# Substitutions in a minibinder against a bacterial cupin

The target is a bacterial cupin, with this sequence: MSTVMKKSFDNPDEVRAPDKANVSVCDLGGIAAAKLVLQPGWSWETCVKPMVGGESCQAKHVGTVISGQMAAKHNDGTEQVFGPGDVYVIEPGHNGWVVGNEEVIAFEFNSTAAQTYAKTD

The starting minibinder has this sequence: NPERRAELRRILRKYFAGFQKMAERYAAVMRDPEKSRKEKRKFRRYYRRYMRNLYRLMLDELLAVLQ

Modelled complex:
Amino acid sequence: MSTVMKKSFDNPDEVRAPDKANVSVCDLGGIAAAKLVLQPGWSWETCVKPMVGGESCQAKHVGTVISGQMAAKHNDGTEQVFGPGDVYVIEPGHNGWVVGNEEVIAFEFNSTAAQTYAKTD
Amino acid sequence: NPERRAELRRILRKYFAGFQKMAERYAAVMRDPEKSRKEKRKFRRYYRRYMRNLYRLMLDELLAVLQ
């Protein structure tokens, strides 16, 4: 087992392509890293819910936005918009969407791409 | 050209897991007796779009190598 592990999003363990999204996933031995590229018009409700079901996303997201803007609204009513340089945590029970007409690029860690599949497989 | 061939193989391997996992999920949804006919039709439409999106991403990379 390697105590210093490297992977590249140019050669990920999996590419996922939900509607309006390109998600590259690297498995780092207990930590999942993801690069998200989300097109304008992307939302969990319209692009992910049809595949995974449920009333809201139950994944926990920890990440940062590199470019574009996205928003999340939790079932408790809390809503935030995230832009370049923002770091975020989004607790289970939320919806998310791209804000505006710019593509969103974000990196997430330990928040698997539950948007593509049933919650955490 | 062995470098080109290796890059083409890398790209195919890069996308293989995603194709495999979504195909398995599709089969599981279609076999699920608790899913209605409407739910299965809706998922089939989503599945086709997902696979087309994934294929387009892979094809774009393959064509870039072949230029």

All structures and binding outcomes here are computational predictions, and none comes from an assay.

## Contacts around the target's N11, E14 and M51

Trial 1 makes R10->K and F43->Y in the binder. R10, in helix 1, touches target N11 and hydrogen-bonds to the target's D10 backbone, while F43, in helix 2, rests on target M51. In this variant, the predicted interaction is weakened. Y43 still meets M51, but K10 only grazes N11, and binder R25 loses its bond to the M51 backbone. The lost hydrogen bonds may explain the decline, and the starting design remains the incumbent.

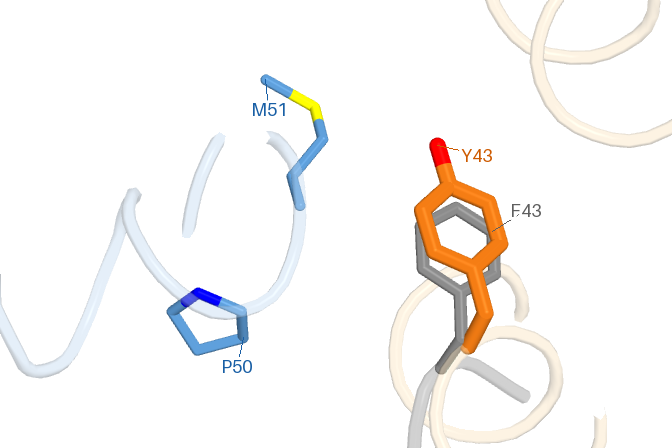
F43->Y near target P50 and M51, with the old side chain gray, the new one orange and target residues blue. Each close-up shows one of several predicted models, with close polar atoms joined by dashes; the discussion ignores those that don't recur across predictions.

Trial 2 makes K21->R and R25->W in helix 1. K21 forms a salt bridge with target E14, and R25 touches target M51 and bonds to its backbone. Modeling suggests that the binder gains affinity. R21 keeps the bridge despite nearing the positive target R16, and W25 covers target M51 and V52, a nonpolar patch that plausibly suits its broad ring. Binder R49 and N53 also gain polar contacts with target D19. Both substitutions enter the incumbent.

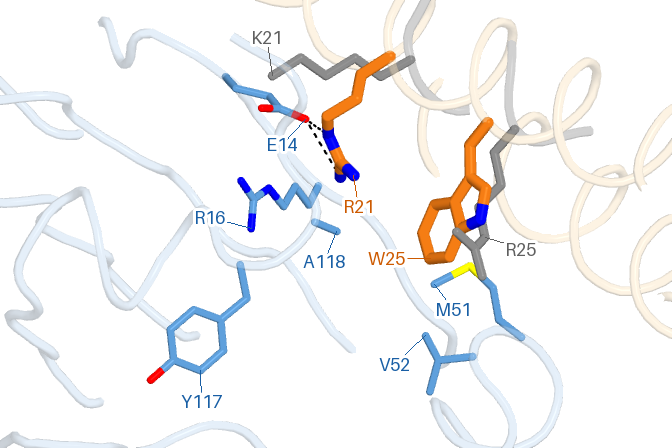
R25->W and K21->R near target E14, R16, M51 and V52.

Trial 3 makes A17->I and R21->M, at binder positions that both touch target E14. With these, the modeled complex seems far more loosely bound. The binder has no reliable placement. Methionine cannot form the salt bridge and isoleucine may crowd the interface, but their effects cannot be separated.

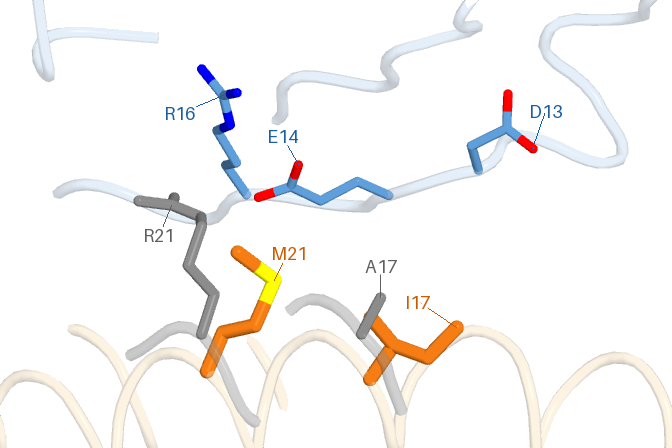
R21->M and A17->I near target D13, E14 and R16.

## Helix 2 and the target's A17–N22 stretch

Trial 4 makes R49->K and L57->Y. R49 pairs with target D19, and L57 lies against target N22. The predicted effect on binding is about neutral. K49 keeps the salt bridge, while Y57 spreads across target V15, A17, A21 and N22 and bonds to the A21 backbone. Losses elsewhere, including binder N53's bond to D19, may offset these gains. The incumbent stays.

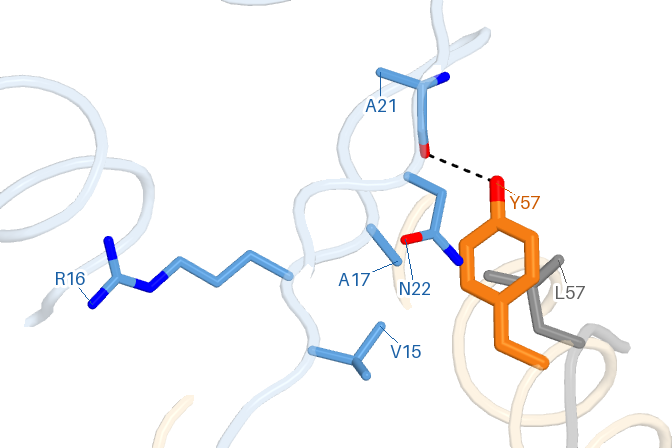
L57->Y near target V15, A17, A21 and N22.

Trial 5 combines R31->Q, at a position without lasting target contact, with L57->Q, beside target N22. The variant is predicted to bind much less strongly than the incumbent. Q57 hydrogen-bonds to N22, but binder N53 loses contact with target A17 and D19. One inference is that this polar bond is a poor replacement for nonpolar packing, although Q31 could act indirectly.

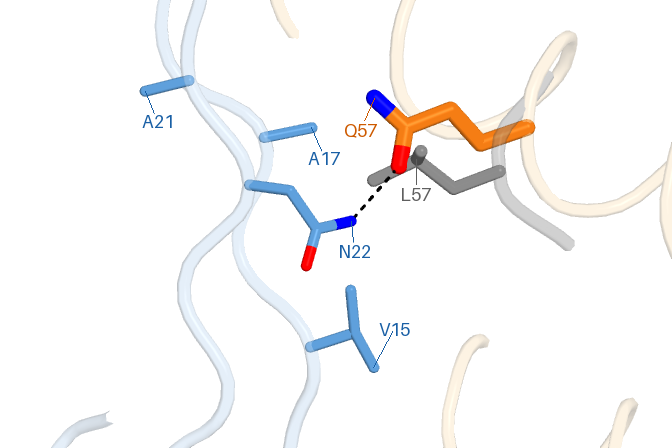
L57->Q near target A17, A21 and N22.

Trial 6 makes R10->K, G18->E, Y46->A and L57->I. R10 touches target N11, G18 skims target E14 and V15, Y46 lies on target P50 and M51, and L57 meets target N22. In the model, the combined change seems to help. E18 forms a salt bridge with target R16, A46 still reaches M51, I57 stays on N22, and K10 only brushes N11. Binder N53 gains bonds to the target's P18 and A21 backbone, while binder R21 leaves E14. The new bridge and backbone bonds are plausible contributors, though no substitution is isolated. All four are carried forward.

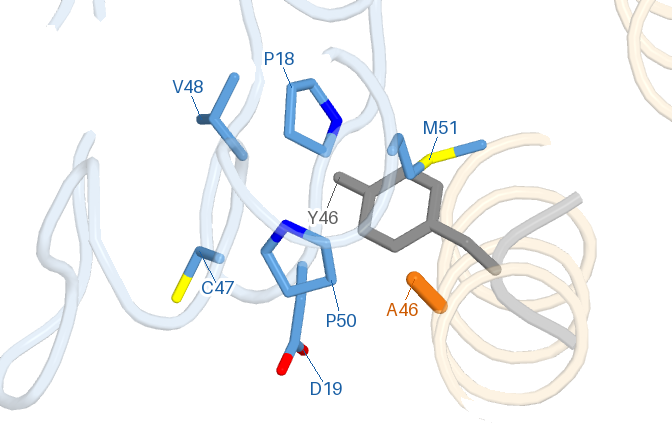
Y46->A near target C47, P50 and M51.

Trial 7 makes R49->V and N53->H. R49 touches target D19, and N53 bonds to the target backbone at A17, P18 and A21. In this variant, the computed interaction is greatly weakened. V49 still touches D19 but offers it no complementary charge, and H53 keeps the P18 and A21 bonds while losing the one to A17. Asparagine's small amide, which both donates and accepts hydrogen bonds, may fit this loop better than a ring does.

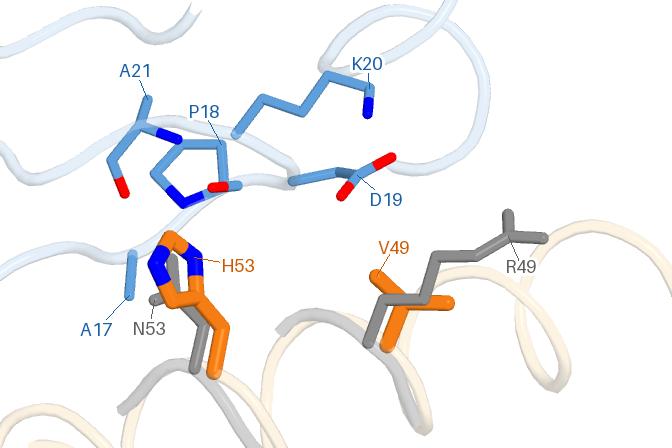
N53->H and R49->V near target A17, P18, D19 and A21.

Trial 8 makes F43->I and R49->N, replacing the residues against target M51 and D19, respectively. Modeling suggests that the binder loses affinity. I43 leaves M51 and only skims target P50, binder W25 leaves target V52, and N49 touches D19 without a positive charge. Thinner nonpolar packing, weaker electrostatic attraction or both could be responsible.

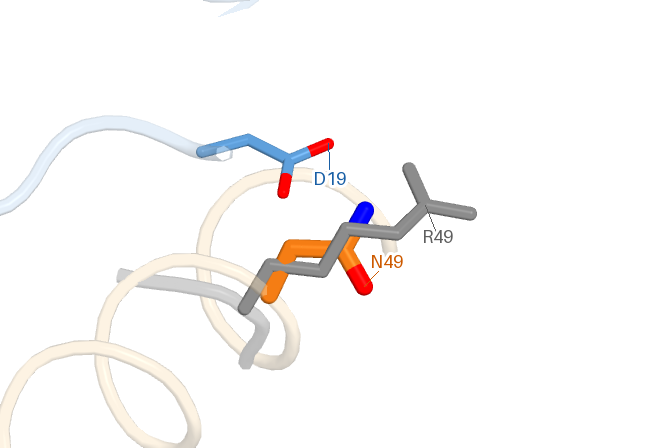
R49->N beside target D19.

Trial 9 makes E18->W and Y50->Q. E18 pairs with target R16, while Y50 lies across target R16, A17, P18 and M51 and bonds to the A17 backbone. With these substitutions, the predicted complex seems far looser. No dependable binding arrangement emerges, possibly because the variant removes both a salt bridge and a ring that spans two parts of the site.

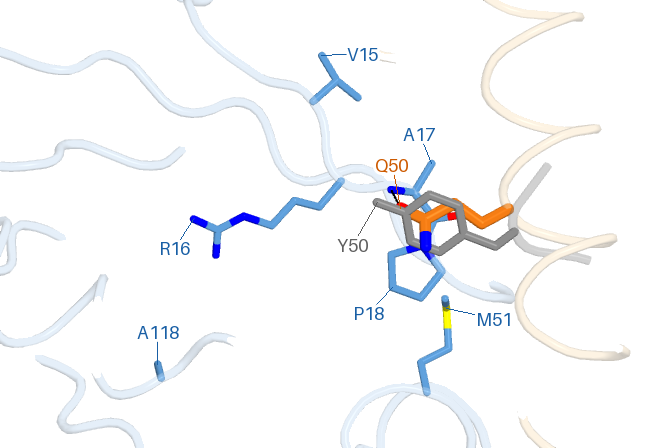
Y50->Q near target R16, A17, P18 and M51.

Trial 10 makes I11->Y, K42->I, I57->R and E61->H. I11 has no stable contact, K42 grazes target P50, I57 rests on target N22, and E61 grazes target D10 and P12. The computed effect on binding is unfavorable. Y11 reaches target N11 and I42 settles on P50, while H61 makes no lasting contact. R57 hydrogen-bonds to target S24 and the target's R16 and V23 backbone. These added contacts do not explain the decline.

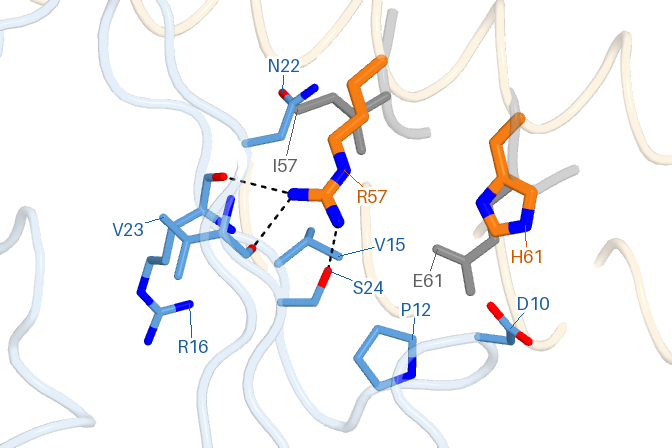
I57->R and E61->H near target D10, P12, N22, V23 and S24.

Trial 11 makes F43->M, R49->Q, N53->Q and L54->I. F43 touches target M51, R49 touches target D19, N53 bonds to the backbone of the target's A17–A21 stretch, and L54 rests on target A17. The variant is expected to bind much less strongly than the incumbent. Its position on the target is uncertain. The longer Q53 may misplace the amide, but the other substitutions could matter as much.

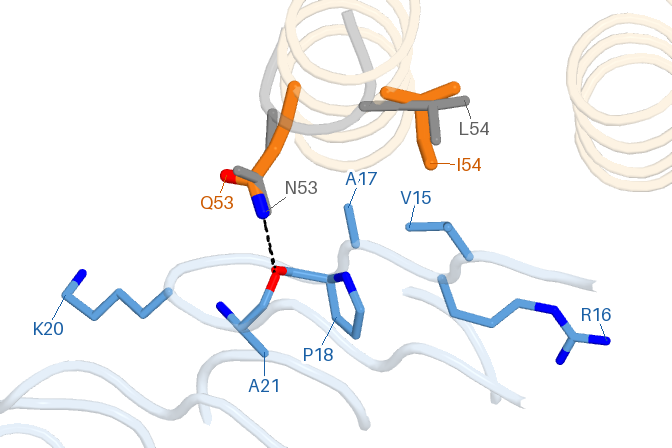
N53->Q and L54->I near target A17, P18 and A21.

## The binder face spanning target R16 and M51

Trial 12 makes E18->S and M22->W. E18 pairs with target R16, and M22 touches target M51. In the model, this change seems to hurt badly. S18 makes no lasting contact, and W22 meets target M51 and K119 while binder W25 loses M51 and V52. Binder R21 regains its bridge to target E14, which apparently cannot make up for the lost R16 pairing and W25 packing.

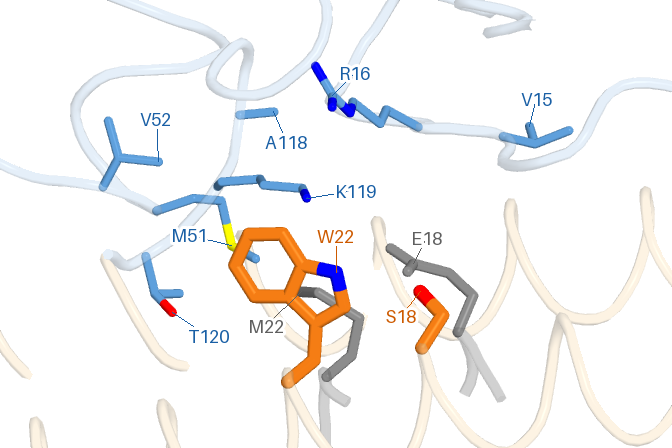
M22->W and E18->S near target R16, M51, V52 and K119.

Trial 13 makes Y15->P and R21->L. Y15 lies on target V15, and R21 lies against target R16 despite their like charges. In this variant, the predicted interaction is greatly weakened. Neither new residue holds a contact, and the binder also loses the E18 bridge to R16 and the M22 contact with target M51. Proline may distort helix 1, so the loss cannot be assigned to L21 alone.

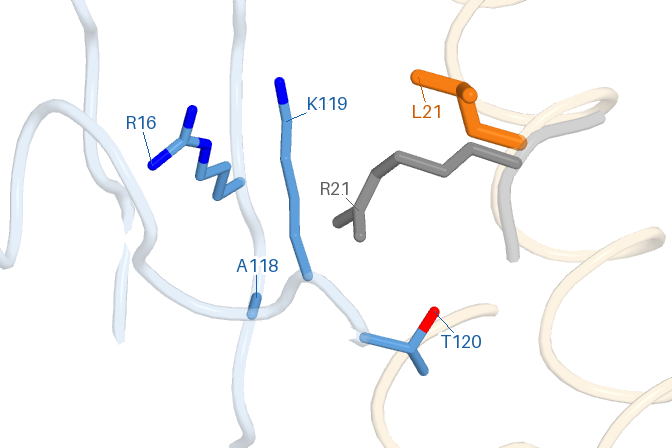
R21->L near target R16 and K119.

Trial 14 makes R21->F and Y50->F. R21 touches target R16, and Y50 spans target R16–P18 and M51 while bonding to the A17 backbone. Modeling suggests a large loss of affinity. The binder cannot be placed reliably. Phenylalanine keeps the ring at position 50 but lacks the hydroxyl, which hints that the hydrogen bond matters, although F21 may be responsible instead.

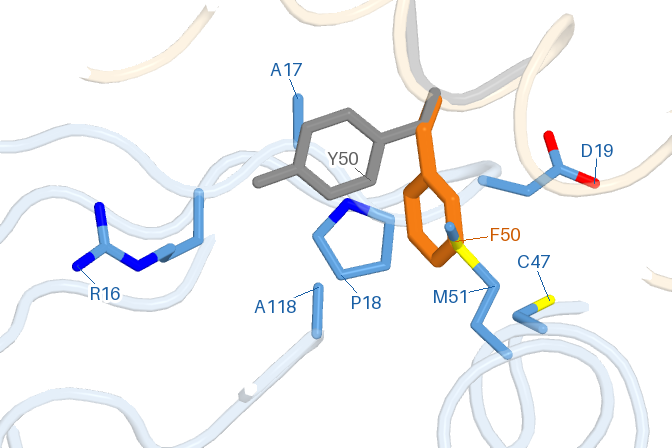
Y50->F, overlaid on the earlier design's pose, near target R16, A17, P18 and M51.

Trial 15 makes F43->R and A46->G, at two positions against target M51. With these, the modeled complex seems more loosely bound. R43 touches M51 and bonds to its backbone, but G46 makes only glancing contact. Binder M22 leaves M51, and binder W25 leaves target V52. The nonpolar cluster probably loosens, and glycine may also destabilize helix 2.

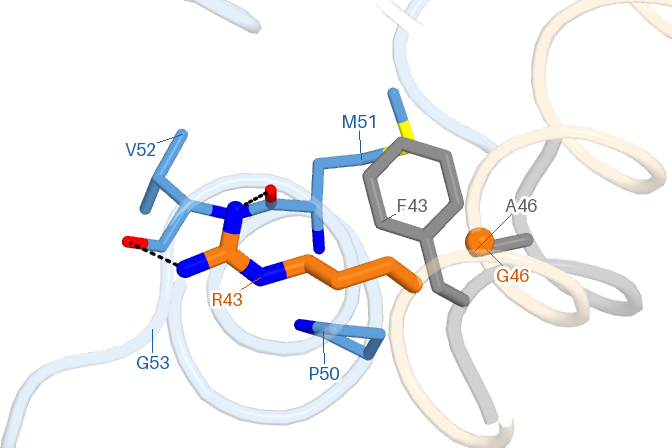
F43->R and A46->G near target P50, M51 and V52.

Trial 16 makes W25->L and Y50->K. W25 covers target M51, V52, A118 and T120, and Y50 links target R16–P18 with M51. The predicted effect is strongly unfavorable for binding. No trustworthy bound structure results. Losing both aromatic rings likely removes much of the packing, and K50 would put a positive charge near R16.

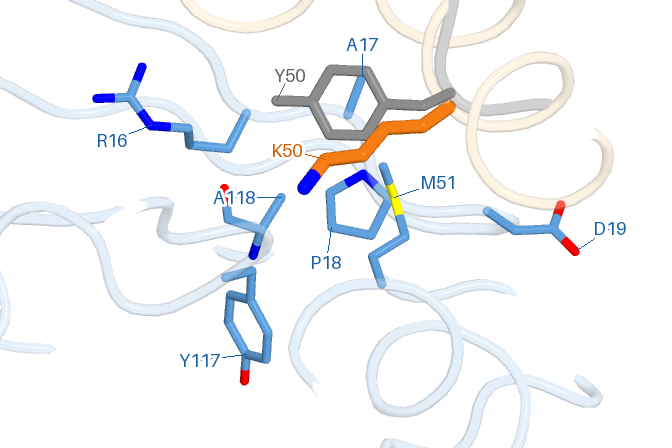
Y50->K, overlaid on the earlier design's pose, near target R16, A17, P18 and M51.

## Contacts along the target's D10–A21 segment

Trial 17 makes E7->Q, I11->T, R21->H and N53->Y. E7 and I11 have no stable contacts, R21 touches target R16, and N53 bonds to the target backbone at A17, P18 and A21. The variant is predicted to bind far less strongly than the incumbent. Its binding mode is unresolved. Tyrosine may be too bulky for the loop, consistent with the other replacements of N53, but it is not tested alone.

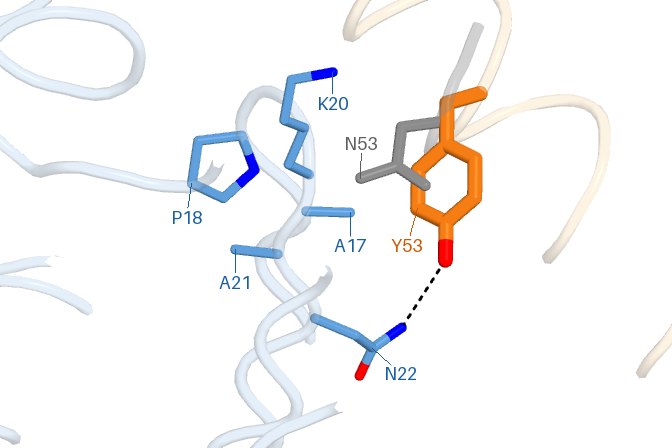
N53->Y near target A17, P18 and A21.

Trial 18 makes K14->V and E61->R. K14 touches target D13 and bonds to the target's P12 backbone, while E61 skims target D10 and P12. In the model, this change seems to help. V14 sits against target D13, E14 and V15, and R61 bonds to the D10 backbone. Binder K10 gains a salt bridge with D13 and a bond to the target's N11 backbone, and binder E18 adds contact with V15. Closer packing and a positive residue replacing a negative one beside this acidic segment may both contribute. Both substitutions are kept.

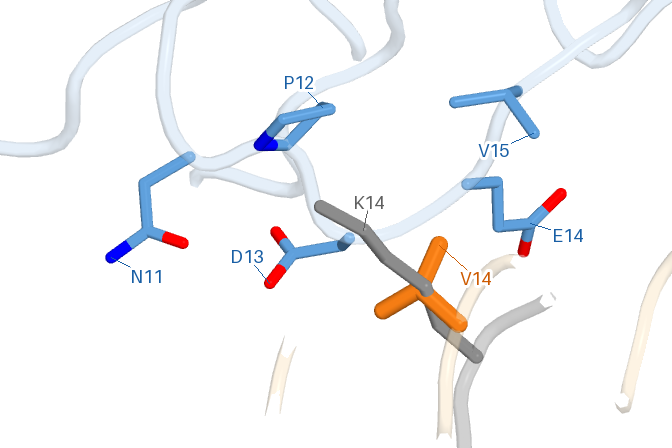
K14->V near target P12, D13, E14 and V15.

## The resulting interface

The best design overall is the trial 18 variant, which carries R10->K, K14->V, G18->E, K21->R, R25->W, Y46->A, L57->I and E61->R. It is predicted to bind far better than the start, with a confidently modeled interface.

Its sequence is: NPERRAELRKILRVYFAEFQRMAEWYAAVMRDPEKSRKEKRKFRRAYRRYMRNLYRIMLDRLLAVLQ

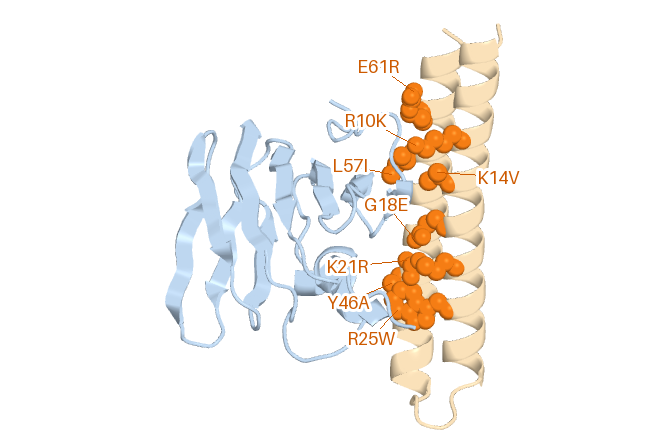
The final complex, with the target pale blue, the binder pale orange and side chains that differ from the start shown as orange spheres.

Because every trial combines substitutions, preferences at single positions remain inferences. At the target's A17–N22 stretch, the predictions favor a binder with Y50 for ring packing and a backbone hydrogen bond, N53 for a compact amide, and a positive residue at 49 facing target D19. Nonpolar L54 and I57 accompany them, and tyrosine at 57 appears tolerated. Around target M51 and V52, the predictions favor a nonpolar cluster of binder M22, W25, F43, a small A46 and the ring of Y47.

Along target D10–R16, they favor complementary charges, with binder E18 facing R16, K10 facing D13, and R61 near D10. Binder V14 and Y15 supply packing on target V15. Binder R21 is also favored, since every variant replacing it fares much worse, although its closeness to R16 does not explain why.

The predictions argue against replacing binder Y50, N53, E18 or F43, removing the charge at 49, or placing glutamine or arginine at 57. They also disfavor variants with proline at 15, tryptophan at 22 or glycine at 46, and show that extra contacts alone do not ensure stronger modeled binding.